The target, a dUTPase-like domain-containing protein or a domain of it: MQQPVLQIKEDTIEQNLFWEINGSIDLAIIPGNTIKGIPHDLPIRLQNGYAKGRNGFGYLHILRNHGQEFNRLRPPTDVFGFLVKKLGQGGSFHHQTDKRKGLYLAMLPSGVIILDYVAKGRDSFFTIITAYTTNRSIDGKEIGRYISTFQVKPKK

The starting design, a 65-residue minibinder: EDFFDKVLGNEEKRKEFLKLLSKIQDKSPLSNKIIFKIAEKVAKKKSFEEAFKEFMEELKKAFGV

Modelled complex:
């Protein structure tokens, strides 16, 4: 995995800036028709976000509130390593209709990634709200399943 | 509000920390563990400014940057 880089854009507030991993802000691409009701390909991206105690979203929230959980994995990993591995493994998408957030990416042995849909027409994407290692019951209906056929190994 | 909350809540210190993070994240799979351990160590300092200075120095030493 190439060193992660936070993009700098003059007209974008820090919390909305994207992290690049391996030269791309698109950490995964969910093909069209994978998720019920979404006919177009959509990227998954990690924004820098913010952390204020237990509140916030994105990289800073995950680091602050869940970063130590990844230290307990075998092998231990950081936030970026966890996300890349889990997105590369795929999973099932669960929609919680009773929550403020849109979609959950759940049901991998080693944790959960929570996604929210950001509608911007052709520039739409899923933003990573949070991620953690503890598997919990997922309330929502399964509305899609993403399976990666490619395993990306980090290079030194 | 603990030490780490103060770092992430201070715009200039947060940006300095994020720059360092970019340099160290792929040097070791234990980088998060080391970051949190150093943060716990320096949180015992009397001054936030002193604790942050030592936090950054200890991180640079630990990862050779």
């Amino acid at each position: 995995m190439q060193q992660p880089v936070l993009q700098i854009k003059e007209d974008t507030i820090e919390q909305n800036l994207f992290w690049e991993i391996n030269g791309s802000i698109d950490l995964a691409i969910i093909p069209g028709n994978t998720i019920k009701g979404i006919p177009h390909d959509l990227p998954i991206r990690l924004q820098n976000g913010y952390a204020k105690g237990r509140n916030g979203f994105g990289y800073l929230h995950i680091l602050r509130n869940h970063g130590q959980e990844f230290n307990r994995l075998r092998p231990p990993t950081d936030v970026f390593g966890f996300l890349v591995k889990k997105l590369g493994q795929g999973g099932s998408f669960h929609h919680q209709t009773d929550k403020r957030k849109g979609l959950y990416l759940a049901m991998l042995p080693s944790g959960v990634i929570i996604l929210d849909y950001v509608a911007k027409g052709r520039d739409s994407f899923f933003t990573i709200i949070t991620a953690y290692t503890t598997n919990r019951s997922i309330d929502g209906k399964e509305i899609g399943r993403y399976i990666s056929t490619f395993q990306v190994k980090p290079k030194k | 509000e603990d030490f780490f909350d103060k770092v992430l809540g201070n715009e200039e210190k947060r940006k300095e920390f994020l720059k360092l993070l970019s340099k160290i994240q792929d040097k070791s799979p234990l980088s998060n563990k080391i970051i949190f351990k150093i943060a716990e160590k320096v949180a015992k300092k009397k001054s936030f400014e002193e604790a942050f200075k030592e936090f950054m120095e200890e991180l640079k030493k630990a990862f050779g940057v």

The site combines helical target residues, including Glu14, Tyr59, Leu63, Arg64 and Asn71, with loops around Gln3 to Leu6, Trp19 and Pro76 to Asp78. All structures and outcomes here are computed, so any change in binding is a prediction and has not been measured.

At the start, the binder's Asp2 and Asp5 form salt bridges with target Arg64, against which Phe4 and Leu8 of helix 1 also rest. Helix 2 pairs binder Arg14 with target Glu14, and sets Phe17 and Leu21 against target Leu63 and Tyr59. A loop and helix 3 cover the target from Leu63 to Asp78.

What does N32E, early in the binder's helix 3, do to the starting design?

Result: The mutant ranks worse. Binder Asn32 hydrogen-bonds to the backbone of target Gly67 and lies against Asp78, whereas the glutamate version cannot be placed reliably. A new negative charge beside that aspartate may be unwelcome in this setting. The starting design remains the running best.

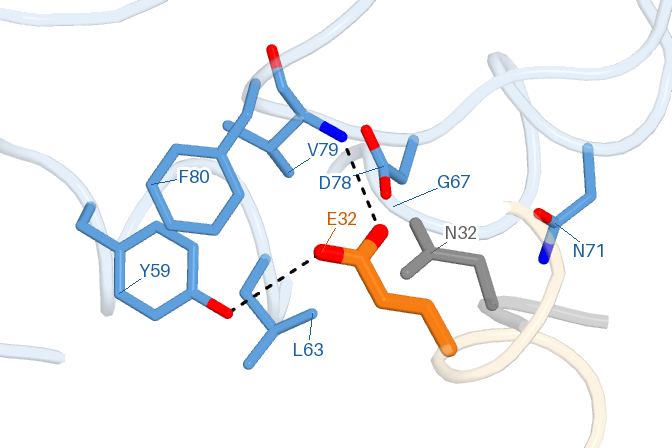
N32E near target Gly67 and Asp78, with the old side chain gray, the new one orange and target residues blue. In every panel, a dashed line is a polar contact in that particular model; the text counts only contacts that most of the models share.

How does the same substitution fare within S22Q/S31P/N32E, which alters helices 2 and 3?

Result: The modelled interface improves greatly, and this mutant becomes the running best. Binder Ser22 had a backbone hydrogen bond to target Gln3; the longer Gln22 bonds to the backbone of target Leu6 and leans on Leu6 and Trp19. Pro31, like the serine before it, only grazes target Asp78. Glu32 lies against target Leu63, Asp78 and Val79 and bonds to the Val79 backbone, despite the like charge on Asp78. Binder Leu30 also picks up target Thr77. Since N32E alone ranks worse, the gain appears to need one or both of its companions, but their shares cannot be separated.

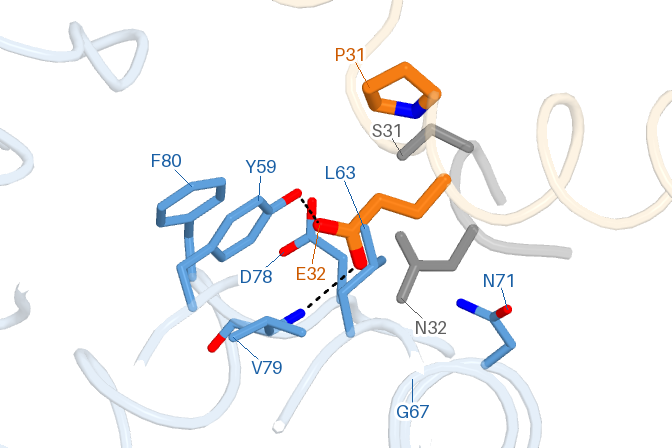
N32E and S31P with target Leu63, Asp78 and Val79.

What happens with R14Q, which removes a positive charge from helix 2?

Result: It is far inferior by the score. Binder Arg14 forms a salt bridge with target Glu14 and touches Leu60. Glutamine keeps the Leu60 contact and finds a hydrogen bond to target Asn48, but loses Glu14. A neutral hydrogen bond seems a poor replacement for the charge pair, and arginine stays.

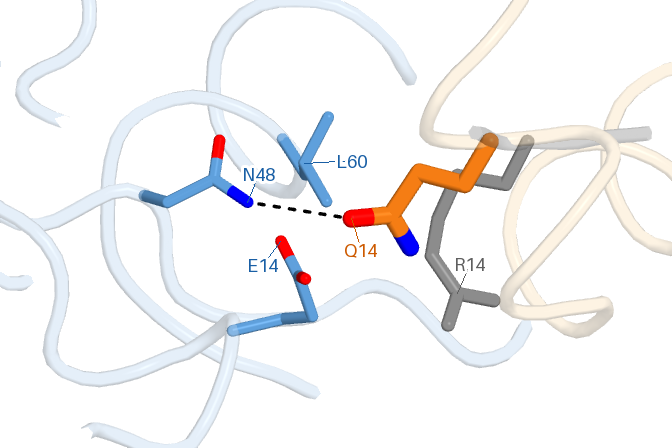
R14Q among target Glu14, Asn48 and Leu60.

How does helix 1 respond to L8V?

Result: The modelled interface deteriorates sharply, so leucine is kept. Binder Leu8 rests on target Arg64, whose long carbon stem can support a nonpolar neighbor. With valine, no dependable binding arrangement emerges. Its shorter reach and weaker preference for helices could both contribute.

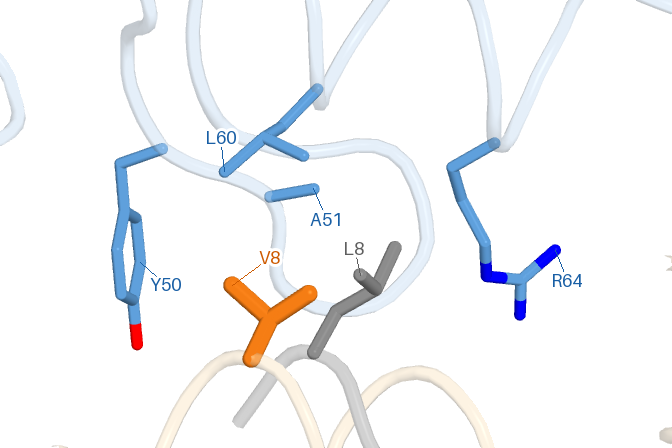
L8V beside target Leu60 and Arg64.

What comes of L18I/D26E/F36T, spread over helices 2 and 3?

Result: This mutant ranks far worse and is dropped. In the running best, binder Leu18 only brushes target residues such as Trp19 and Leu60, and Asp26 brushes Gln3, while Phe36 sits against Leu63 and Gln68. The mutant's position on the target is uncertain. Trading an aromatic ring for a small polar threonine is a plausible cause, but none of the three substitutions is tested alone.

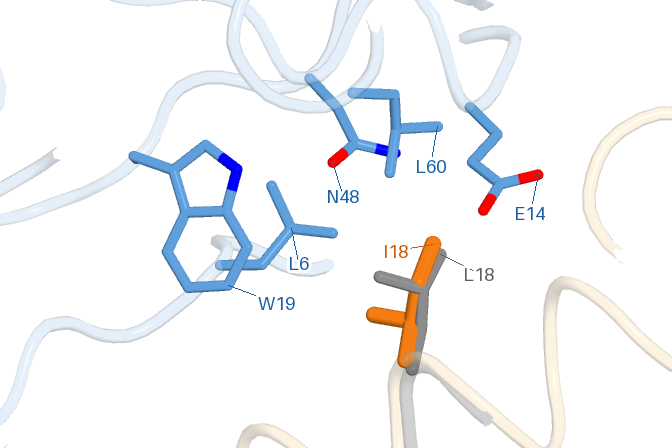
L18I with target Leu6, Trp19 and Leu60.

And K15R/Q22H/E32Q, in the same two helices?

Result: By the score it is greatly inferior, and the running best stands. Binder Lys15 hardly meets target Glu14, but Gln22 and Glu32 hydrogen-bond to the target backbone at Leu6 and Val79. The mutant yields no trustworthy complex in which to check those bonds. Removing the like charge near target Asp78 is evidently not enough to carry this combination, though any of the three could be responsible.

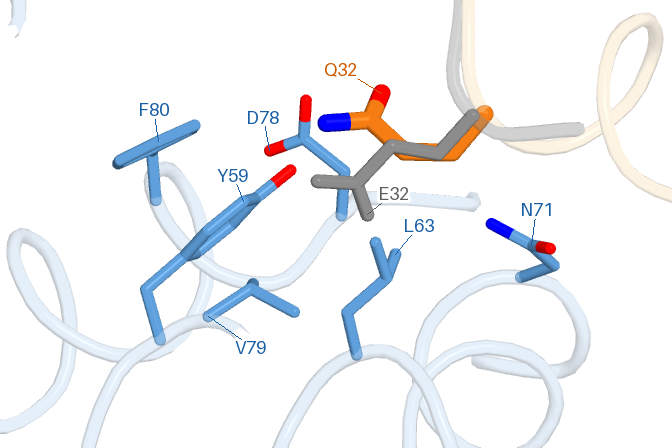
E32Q near target Leu63, Asp78 and Val79, with the mutant laid onto the earlier design's pose.

What is the effect of L8F/L18G/K33E, one substitution in each helix?

Result: The modelled interface deteriorates badly, and all three are discarded. Binder Leu8 had leaned on target Arg64, while Leu18 and Lys33 made only glancing contacts, the latter with target Asn71. How the mutant docks is unresolved. Phenylalanine may crowd target Arg64, glycine may loosen helix 2, and the charge reversal may matter too.

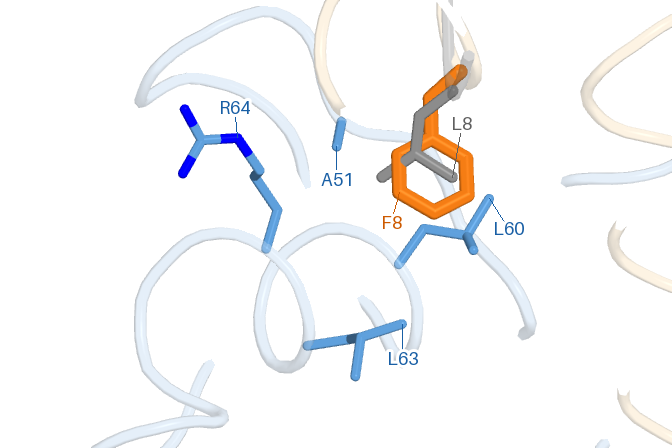
L8F near target Leu60, Leu63 and Arg64, with the mutant superimposed on the earlier design's pose.

What does F17I do in the middle of helix 2?

Result: It ranks far worse and is not kept. Binder Phe17 presses against target Leu63, whereas isoleucine holds no consistent contact with the target. Both are hydrophobic, so the ring's reach and shape probably matter as well as its greasiness.

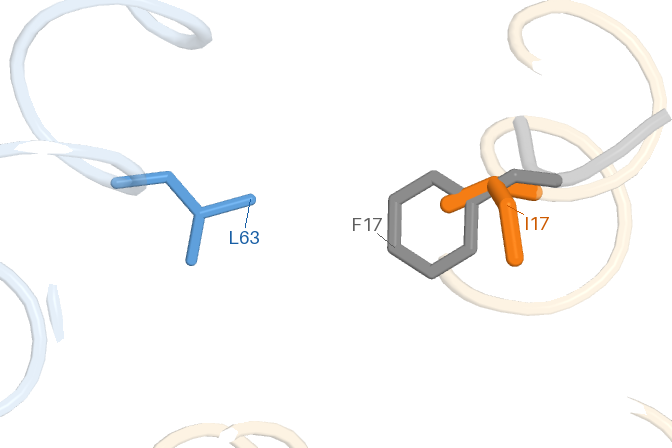
F17I opposite target Leu63.

How does F17G, with no side chain at that position, compare?

Result: This mutant is also far inferior to the running best. The contact with target Leu63 disappears and the binder shifts on the target. Glycine may leave a cavity and make the helix more flexible, and it is set aside.

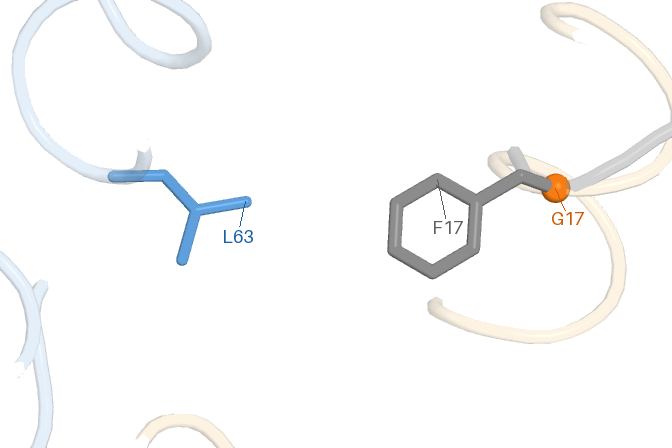
F17G and target Leu63.

What about F17A, with a small side chain that suits helices?

Result: Again the modelled interface deteriorates steeply, now with no reliable placement of the binder. Because alanine favors helices, flexibility alone is unlikely to explain this series. All three replacements fit the idea that a large side chain is needed to reach target Leu63, and binder Phe17 stays.

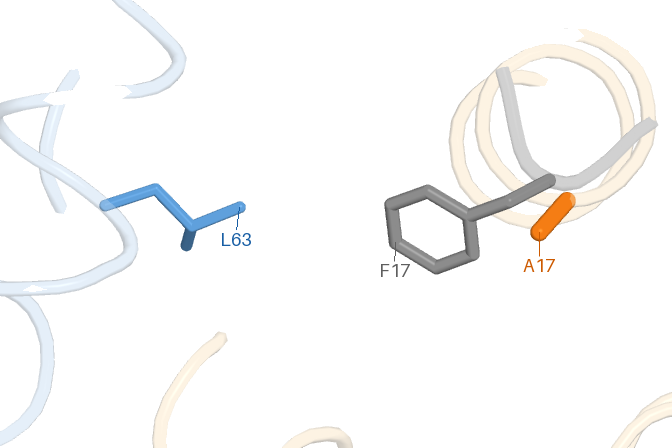
F17A facing target Leu63, with the mutant overlaid on the earlier design's pose.

What follows from L21K, one turn along helix 2?

Result: The mutant ranks worse, so leucine remains. Binder Leu21 lies against target Tyr59, and lysine hydrogen-bonds to that tyrosine instead. Two more hydrogen bonds appear, from the backbone of binder Gln22 to target Gln3 and from binder Gln25 to target Asp78. They apparently do not repay the loss of nonpolar packing and the cost of shielding a charge from water.

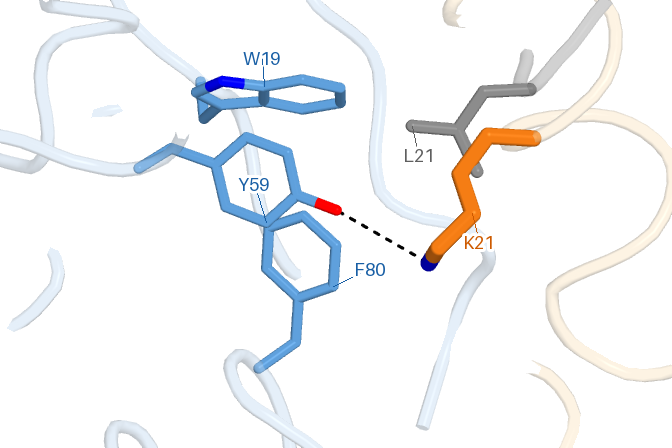
L21K among target Trp19, Tyr59 and Phe80.

How does K15L/Q22R/L30F, in helix 2 and the following loop, turn out?

Result: It is much inferior by the score and goes no further. Binder Lys15 had little contact to lose, but Gln22 engaged target Leu6 and Trp19, and Leu30 rested on Pro76 and Thr77. The mutant has no convincing docked arrangement. The bulkier arginine or phenylalanine may fit poorly, though the cause cannot be assigned to one position.

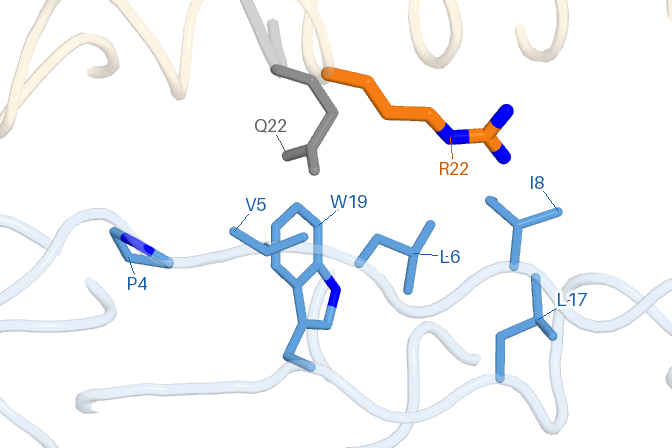
Q22R with target Pro4, Leu6 and Trp19.

What does K15W, a large aromatic on helix 2, bring?

Result: The modelled interface deteriorates greatly, and lysine is retained. Binder Lys15 only skims target Glu14, while tryptophan lies against target Leu6, Ile8, Glu14 and Leu17. These added contacts do not explain the outcome. Losing a positive charge near the glutamate might contribute, but the firmer lesson is that touching more of the target need not improve predicted binding.

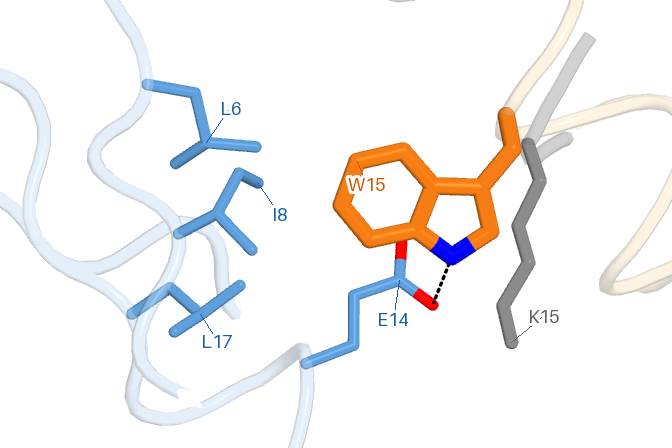
K15W among target Leu6, Ile8, Glu14 and Leu17.

What happens when L30A shortens a side chain in the loop before helix 3?

Result: The mutant ranks better and becomes the running best. Binder Ala30 keeps leucine's contacts with target Pro76 and Thr77 and adds Asn71. New hydrogen bonds run from the backbones of binder Pro29, Glu32 and Gln22 to the target's Asp78 backbone, Asn71 and Gln3, respectively. The smaller side chain probably lets the loop settle closer, bringing main-chain groups within bonding distance.

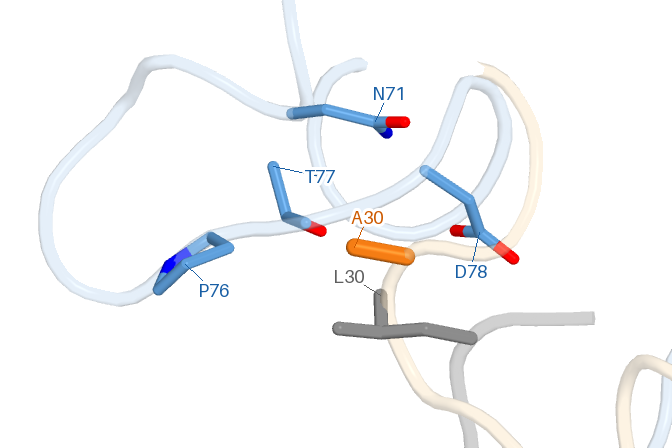
L30A beside target Asn71, Pro76, Thr77 and Asp78.

With that alanine in place, what does the charge reversal E32R do in helix 3?

Result: It ranks far worse, and glutamate stays. Binder Glu32 now fits against target Leu63, Gly67 and Asp78, with hydrogen bonds to Asn71 and the Val79 backbone. Arginine might seem a natural partner for Asp78, yet the mutant cannot be docked with any certainty. It is longer, and its side chain cannot accept hydrogen bonds, which may count for more here than charge.

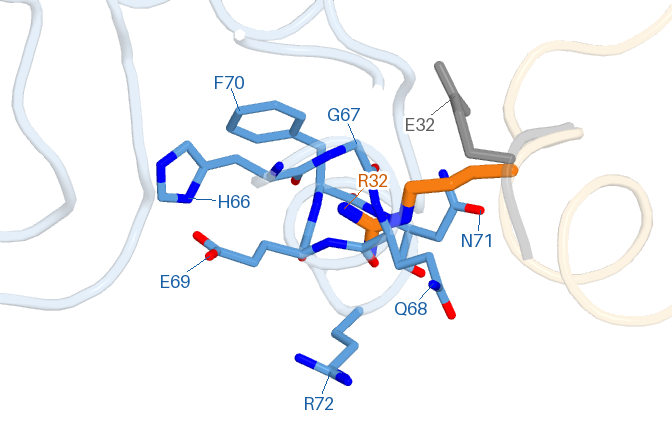
E32R near target Gly67, Gln68 and Asn71, with the mutant laid onto the earlier design's pose.

How does an uncharged ring, E32Y, compare at the same position?

Result: This mutant is far inferior by the score and is not adopted. Binder Tyr32 lies against target Leu63, Gly67, Asp78 and Val79 but lacks glutamate's hydrogen bonds. Elsewhere, binder Phe17, Leu21 and Lys33 lose their packing against target Leu63, Tyr59 and Asn71, respectively. The ring may prop the surfaces apart, which would fit a tight space that also disfavors arginine.

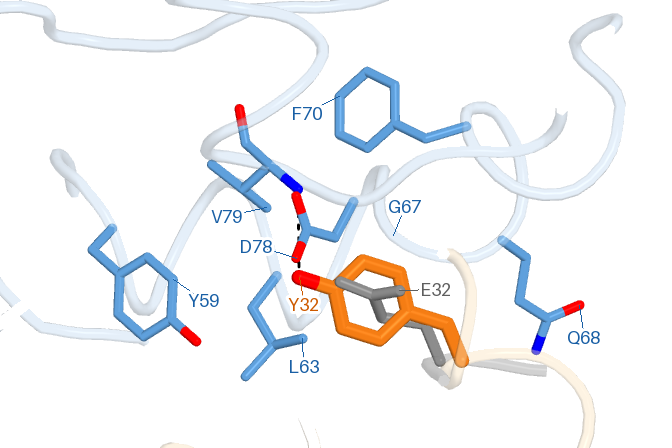
E32Y among target Leu63, Gly67, Asp78 and Val79.

What does P29S change in the loop between helices 2 and 3?

Result: The modelled interface improves, and serine is carried forward. Proline and serine at binder position 29 make the same backbone-to-backbone hydrogen bond with target Asp78, so the contacts do not account for the gain. Freedom from proline's ring may let the loop sit more comfortably.

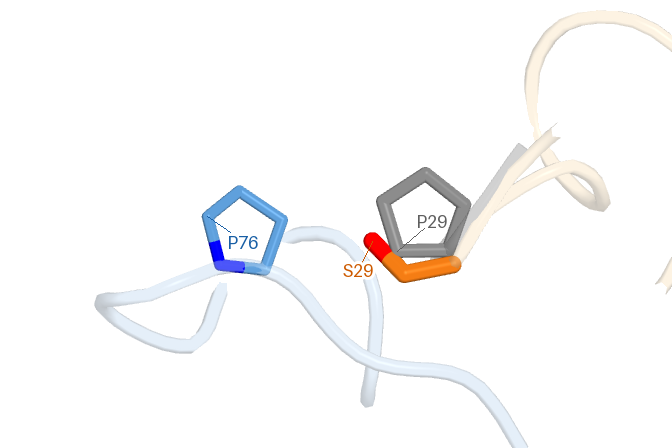
P29S near target Pro76.

The best design overall carries S22Q/P29S/L30A/S31P/N32E. It ranks far better than the starting design, and its interface is predicted with confidence.

Its sequence: EDFFDKVLGNEEKRKEFLKLLQKIQDKSSAPEKIIFKIAEKVAKKKSFEEAFKEFMEELKKAFGV

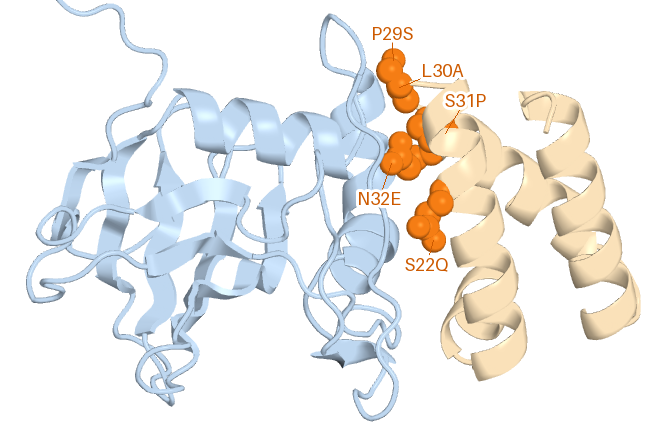
The final complex, with the target pale blue, the binder pale orange and side chains that differ from the start shown as orange spheres.

The predictions favor a binder that pairs the target's exposed charges and covers the nonpolar surface between them. Binder Arg14 should keep its salt bridge with target Glu14. Target Arg64 is met by binder Asp2 and Asp5, untested here, and by Leu8, which valine replaces poorly. In the center, the predictions favor a large aromatic at binder position 17 against target Leu63, joined by Phe4 and Phe36, and a nonpolar leucine at 21 against target Tyr59.

Around the target's loops, they favor close approach and hydrogen bonds to the backbone. A small alanine at binder position 30 suits target Pro76 and Thr77, with serine preferred to proline at 29. Binder Gln22, reaching target Leu6 and Trp19, and Glu32, bonding to target Asn71, are supported as a set with Pro31. The changes to avoid, by these predictions, are shrinking binder positions 8 or 17, neutralizing 14, putting lysine at 21, and adding bulk such as tryptophan at 15 or arginine or tyrosine at 32.